Target: sulfurtransferase TusA from Pseudomonadota.

Target sequence: MAHYDLDARRLLCPMPVIKTQNMAKKLAHGDTLTVLATDPGAKHDLPCWCRINGHKLIECKDLDGEIHITLELIKD

Starting nanobody sequence, numbered sequentially: EVQLVESGGGLVQPGRSLTLSCAASGFTVSLYVMGWYRQAPGKQRELVAAIFRRHADSADSVKGRFTISRDNAKNSIYLQMNSLRPEDTALYYCARLGTGGSDDDYDVWGQGTQVTVSS

Co-folded model of the target and the binder:
């Protein structure tokens, strides 16, 4: 499965979620995506978005004010 | 069935305000990314404002003038449009944004409500 990075830094919530949704439409089942964000709201919004859409949250790290959220796409 | 119905559009003079409403049925708006989009003649449809959970934001072109909000009890979203300008003239759409990951995860659009800003 392929791995992708998505730069959503300097975007205010909920824009990182929207950008993630647009990218997820292009990805395949089992692909992984790491979203880079700086708005603290993203560490709450993106995990919630994963749960609602049935994707798998792999990891959410806060690295010196930069948030890295890694998810796995689950698609039917 | 899943449906979005917009209302509140009309003809207004520059500098005035309008509130658009969008009533949703068949799903719970608070569980989705909801947005307002607009399309002016000869232009591509563009995002105007979006809301998810407790966070809302507006596009740079309307920031400070347009505000999206949600009323969970009425299962509705709104767009408050202040200081309207002729360039805001467009057909305004309410949308539930999907990701394409499941049968219920697709974009849902209303029919749109026309906003015309003119003297």
């Amino acid at each position: 499965m392929a791995h992708y990075d998505l730069d959503a830094r300097r975007l205010l919530c909920p824009m990182p979620v929207i950008k993630t949704q647009n990218m997820a439409k292009k990805l395949a089942h089992g692909d992984t995506l790491t979203v880079l964000a700086t708005d603290p709201g993203a560490k709450h919004d993106l995990p919630c978005w994963c749960r609602i859409n049935g994707h798998k949250l792999i990891e959410c790290k806060d690295l010196d004010g930069e948030i890295h959220i890694t998810l796995e796409l689950i698609k039917d | 069935e899943v449906q979005l119905v917009e209302s509140g559009g009309g003809l207004v003079q520059p500098g005035r305000s309008l509130t658009l409403s969008c009533a949703a049925s068949g799903f719970t708006v608070s569980l989705y990314v909801m947005g307002w989009y607009r399309q002016a003649p000869g232009k591509q449809r563009e995002l105007v404002a979006a809301i998810f959970r407790r966070h809302a934001d507006s596009a740079d072109s309307v920031k400070g003038r347009f505000t999206i909000s949600r009323d969970n009890a009425k299962n509705s979203i709104y767009l408050q449009m202040n200081s309207l300008r002729p360039e805001d003239t467009a057909l305004y759409y309410c949308a539930r944004l999907g990701t394409g990951g499941s049968d219920d995860d697709y974009d849902v659009w209303g029919q749109g409500t026309q906003v015309t800003v003119s003297s």

All structures and outcomes below reflect a prediction model's view of the interface, not laboratory measurements.

## Trial 1: R53Q

As a result of R53Q, predicted affinity was neither gained nor lost, and the starting design remained the baseline. In CDR2, arginine had contacted target C48 and formed a salt bridge with D45. Glutamine kept C48 and reached target H44, which may have offset the lost bridge. Binder T99 also left target Q21 and W49.

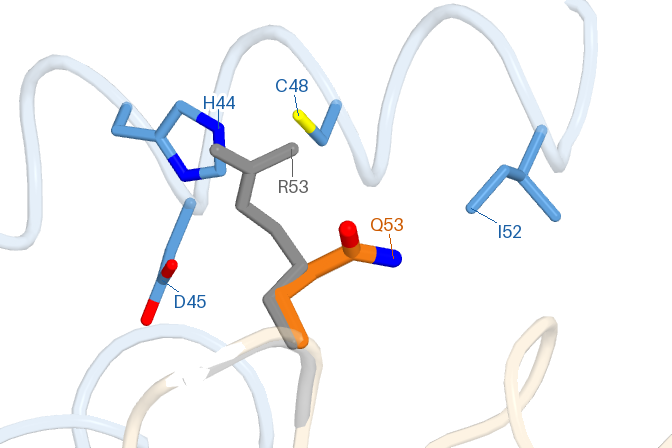
R53Q near target H44, D45, C48 and I52, with the old side chain gray, the new one orange and target residues blue. Here and below, any dashes link polar atoms that lie close in one sampled model; the text counts only contacts that most of the models share.

## Trial 2: V33S

Under V33S, predicted binding was worse. The CDR1 valine had rested against target I18 and Q21, whereas the variant could not be placed reliably. A small, polar serine probably covered the hydrophobic I18 poorly.

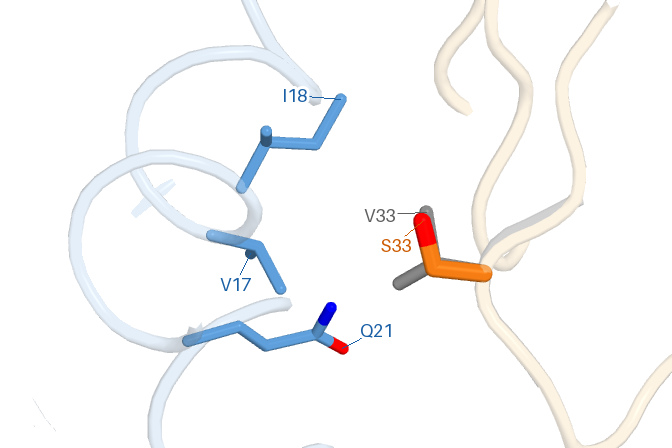
V33S overlaid on the earlier pose, with target V17, I18 and Q21.

## Trial 3: T99W

The T99W variant performed worse than the baseline in the prediction. Threonine in CDR3 had touched target Q21 and W49. No dependable pose emerged with tryptophan, whose ring may have been too large for the space.

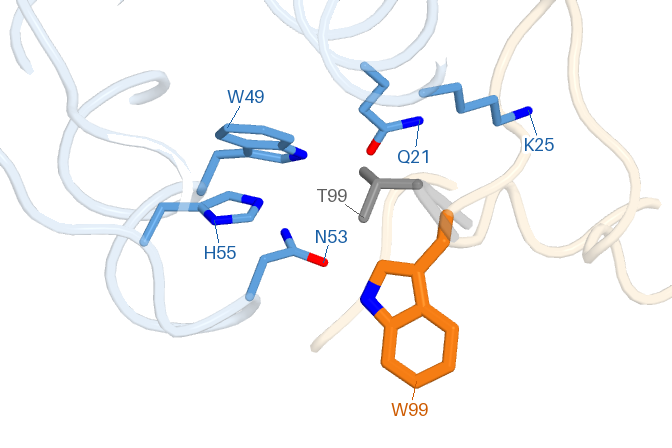
T99W overlaid on the earlier pose, with target Q21, K25, W49 and N53.

## Trial 4: H55V

The H55V variant's affinity was estimated to be lower than the baseline's. The CDR2 histidine had contacted target C13 and G41 and hydrogen-bonded to D45. The variant's placement was uncertain, possibly because a valine side chain cannot supply that bond.

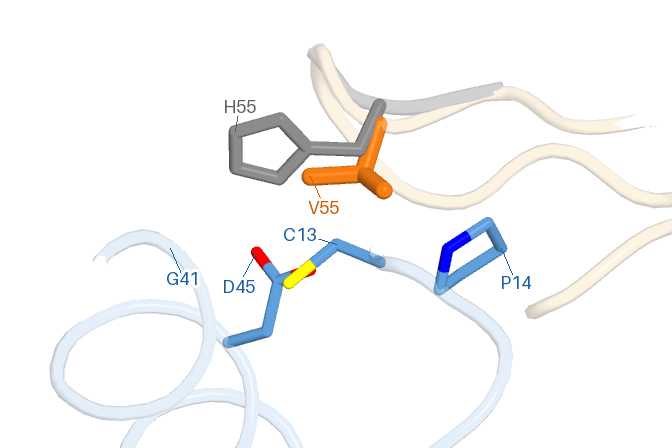
H55V overlaid on the earlier pose, with target C13, G41 and D45.

## Trial 5: F52G

For F52G, the model expected binding to fall. The CDR2 phenylalanine had lain against target P14, V17, D45, C48, W49 and I52. Glycine gave no reliable pose, presumably because it left this largely hydrophobic patch unfilled.

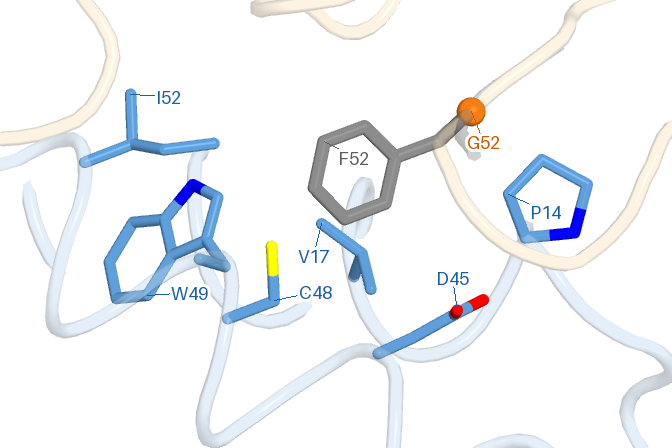
F52G overlaid on the earlier pose, with target P14, V17, W49 and I52.

## Trial 6: D105Y

D105Y brought neither a gain nor a loss in predicted affinity and was not kept. The CDR3 aspartate had only grazed target N53, and tyrosine merely brushed target K25, so the ring apparently added little. Binder T99 lost its contacts with target Q21 and W49.

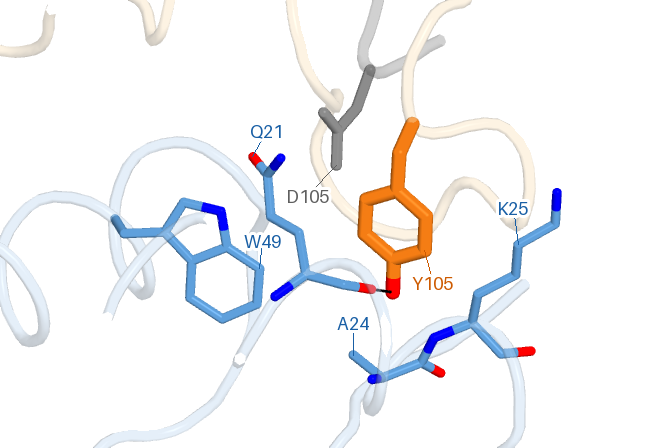
D105Y with target Q21, K25 and W49, the old binder overlaid on the new pose.

## Trial 7: D105G

Under D105G, modelled binding was worse. The variant had no reliable placement, which aspartate's marginal contact with target N53 did not explain. Glycine may have made CDR3 too flexible.

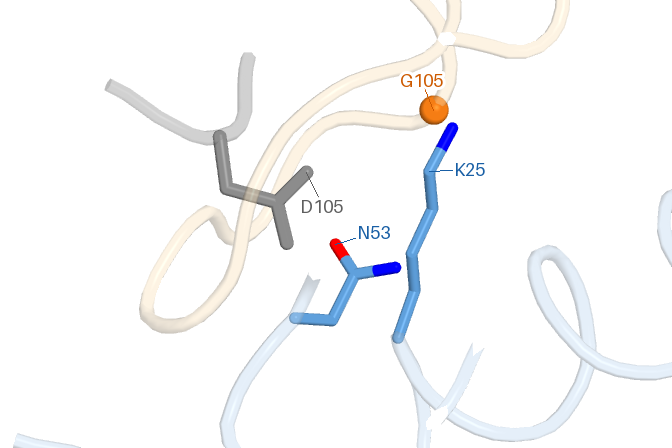
D105G overlaid on the earlier pose, with target K25 and N53.

## Trial 8: A50W

Against the target, A50W was predicted to perform worse than the baseline. The CDR2 alanine had sat against target I18. Tryptophan left the pose unresolved, suggesting little room for extra bulk there.

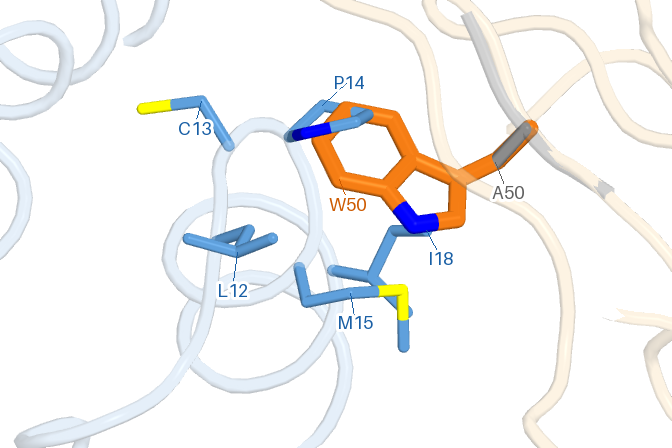
A50W overlaid on the earlier pose, with target P14, M15 and I18.

## Trial 9: G101S+D105L

The affinity of G101S+D105L was estimated to be higher, and this CDR3 variant became the baseline. G101 had shared a backbone hydrogen bond with target D76, whereas S101 made no lasting contact. Position 105 went from grazing target N53 to packing against Q21 and N22, plausibly because leucine can cover their aliphatic portions without burying a charge.

Binder L97 gained target Q21, binder T99 lost its packing with target Q21 and W49, and binder D107 lost its salt bridge to target K25. Neither mutation was tested alone, so neither could be given the credit.

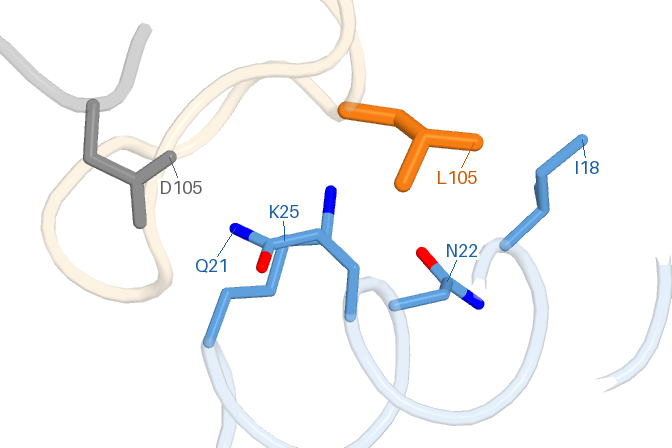
D105L with target I18, Q21, N22 and K25, the old binder overlaid on the new pose.

## Trial 10: G98T+D104Y

For G98T+D104Y, the model expected binding to fall sharply. In CDR3, the G98 backbone had hydrogen-bonded to target Q21, while D104 had skimmed target K25. The variant could not be positioned with confidence. Branched threonine may have distorted the loop, although its effect could not be separated from tyrosine's.

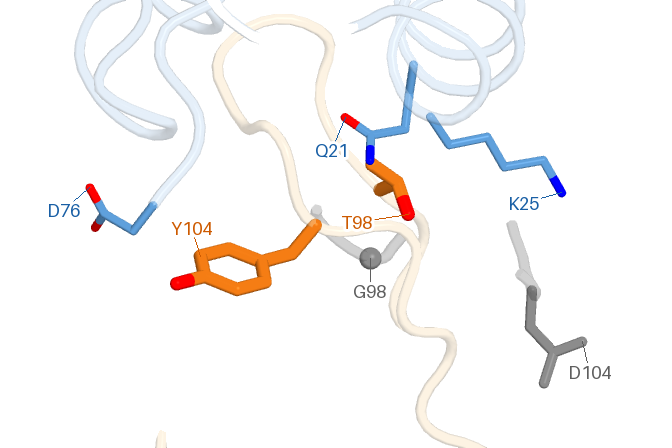
G98T+D104Y overlaid on the earlier pose, with target Q21, K25 and D76.

## Trial 11: F52K

As a result of F52K, much predicted affinity was lost. No dependable pose remained without the CDR2 ring that had covered the patch around target P14, V17, W49 and I52. Burying lysine's charge among these nonpolar residues was probably costly.

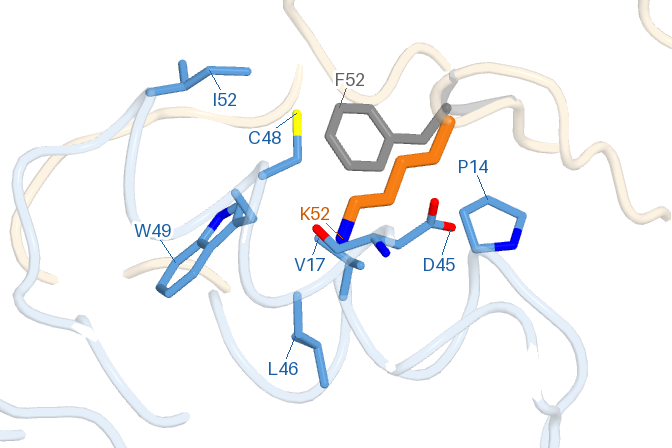
F52K overlaid on the earlier pose, with target P14, V17, D45, W49 and I52.

## Trial 12: R53G

Under R53G, computed binding was worse. Arginine's packing against target D45 and C48 and its salt bridge disappeared, and glycine made no persistent contact. Binder H55 gained packing with target D45, apparently too little to compensate.

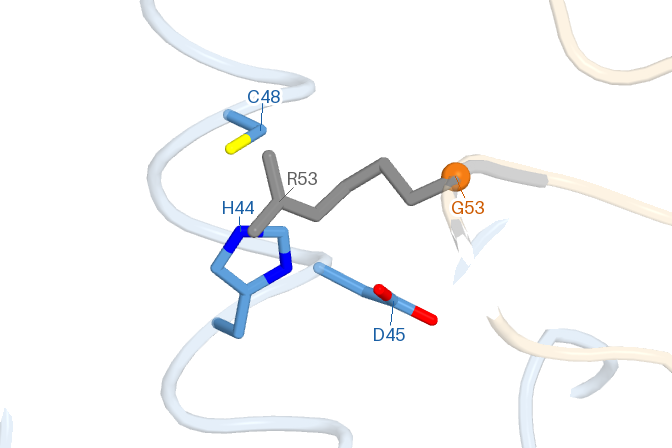
R53G with target H44, D45 and C48.

## Trial 13: R53G+A56T

The R53G+A56T variant was predicted to perform far worse than the baseline. R53 had engaged target D45 and C48, and A56, also in CDR2, had lightly touched target C13 and P14. The new pose was uncertain. The drop exceeded that for R53G alone, suggesting that the larger threonine added a penalty in this background.

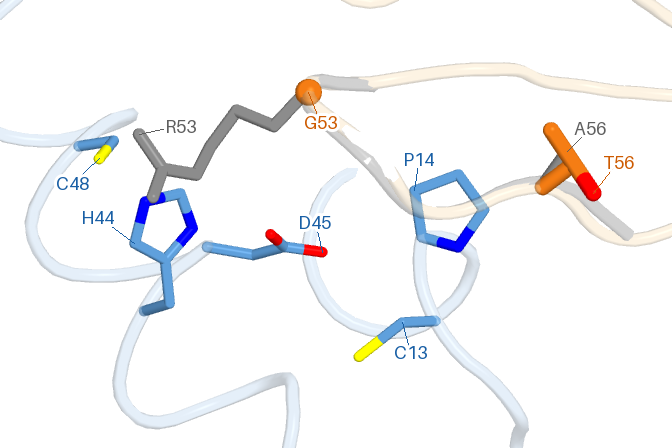
R53G+A56T with target C13, P14, D45 and C48.

## Trial 14: D57S

The D57S variant's affinity was estimated to be higher than the baseline's, and the mutation was carried forward. The CDR2 aspartate had lain against hydrophobic target L12 and M15. Serine instead hydrogen-bonded to the backbone of target C13, and binder A50 gained contact with target P14. A small, neutral hydroxyl probably suited this setting better than a carboxylate.

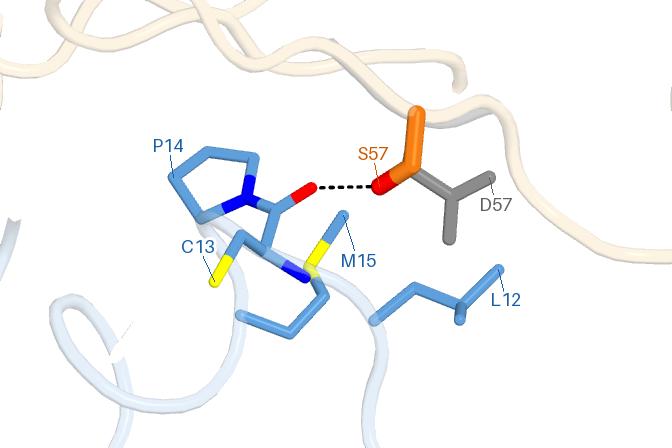
D57S with target L12, C13, P14 and M15.

## Trial 15: G98I

For G98I, the model expected binding to fall steeply. Glycine had made a backbone hydrogen bond to target Q21, whereas isoleucine yielded no trustworthy pose. As with the threonine-containing variant, a branched side chain may have obstructed the backbone's close approach.

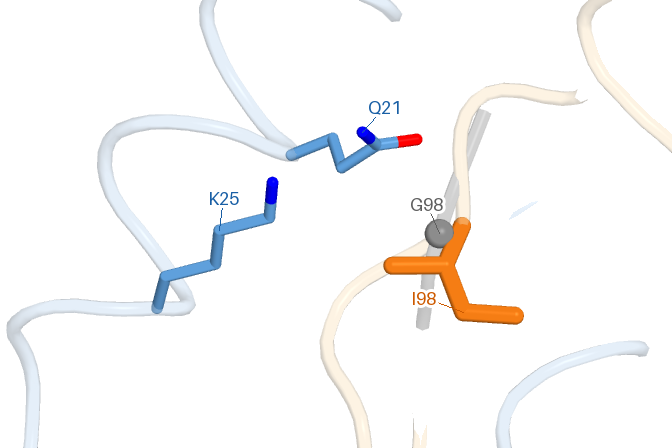
G98I with target Q21 and K25.

## Trial 16: R53Q

As a result of R53Q, predicted affinity was gained, and the variant became the baseline. In the preceding baseline, arginine touched target C48 but no longer paired with D45, lying instead near the positively charged target R51. Glutamine packed against target H44. Relief of repulsion could explain why the mutation helped here but not in trial 1, where it cost a salt bridge.

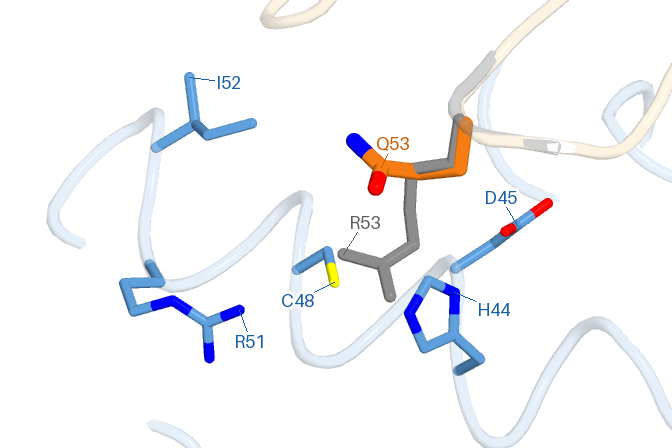
R53Q with target H44, D45, C48 and R51.

## Trial 17: Y106E

Under Y106E, predicted binding was far better, and the mutation was retained. The CDR3 tyrosine had scarcely reached target I18, and glutamate had no stable target partner, so direct contacts did not explain the gain.

Elsewhere, binder L31 gained target I52, and binder T99 exchanged a backbone hydrogen bond to target Q21 for packing and a hydrogen bond with N53. Binder F52 and L97 lost target C48 and Q21, respectively. The benefit may have come from this wider rearrangement.

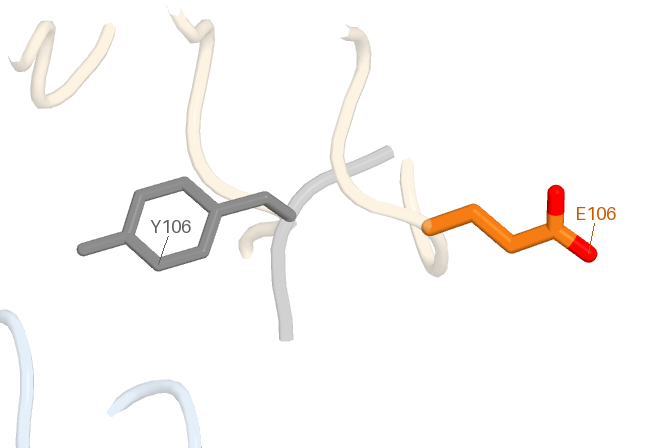
Y106E, the old binder overlaid on the new pose, with no target residue near enough to draw.

## Trial 18: A56L

The A56L variant performed worse than the baseline in the prediction and was discarded. Like alanine, leucine only brushed target C13 and P14, but binder S57 lost its hydrogen bond to the C13 backbone. Extra bulk may have displaced this part of CDR2, consistent with trial 13.

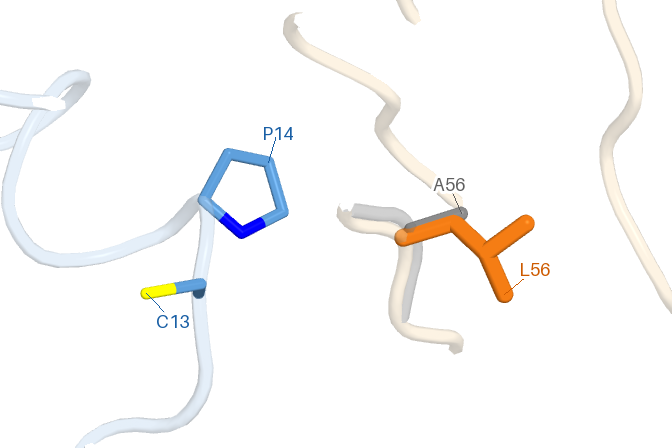
A56L with target C13 and P14.

## Final design

The best design came from trial 17 and carried R53Q+D57S+G101S+D105L+Y106E. It was predicted to bind far better than the starting nanobody, with a confidently modelled interface.

Final sequence: EVQLVESGGGLVQPGRSLTLSCAASGFTVSLYVMGWYRQAPGKQRELVAAIFQRHASSADSVKGRFTISRDNAKNSIYLQMNSLRPEDTALYYCARLGTGSSDDLEDVWGQGTQVTVSS

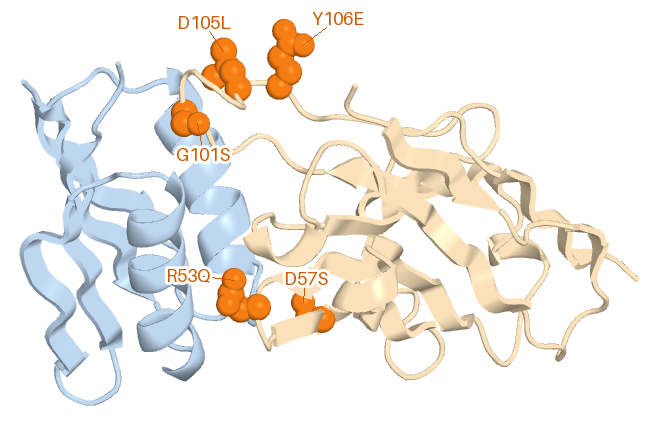
The final complex, with the target pale blue, the binder pale orange and the changed side chains as orange spheres.

## What the predictions favored

The predictions favored a hydrophobic center, with aromatic binder F52 against target P14, V17, W49 and I52. Around it, binder V33, L47, L97 and a small A50 covered target P14, M15, V17 and I18. Polar CDR2 residues completed this surface: H55 bonded to target D45, a small, neutral S57 bonded to the target C13 backbone, and Q53 was preferred once arginine faced target R51.

In CDR3, the favored design kept glycine at 98 for its backbone bond to target Q21 and threonine at 99 for its bond to target N53. Binder L105, introduced together with S101, ended against target K25, which again formed a salt bridge with binder D107. Glutamate at 106 was strongly favored, apparently indirectly.

The predictions disfavored added bulk at binder positions 50, 56, 98 and 99, glycine at 52, 53 or 105, lysine at 52, serine at 33 and valine at 55.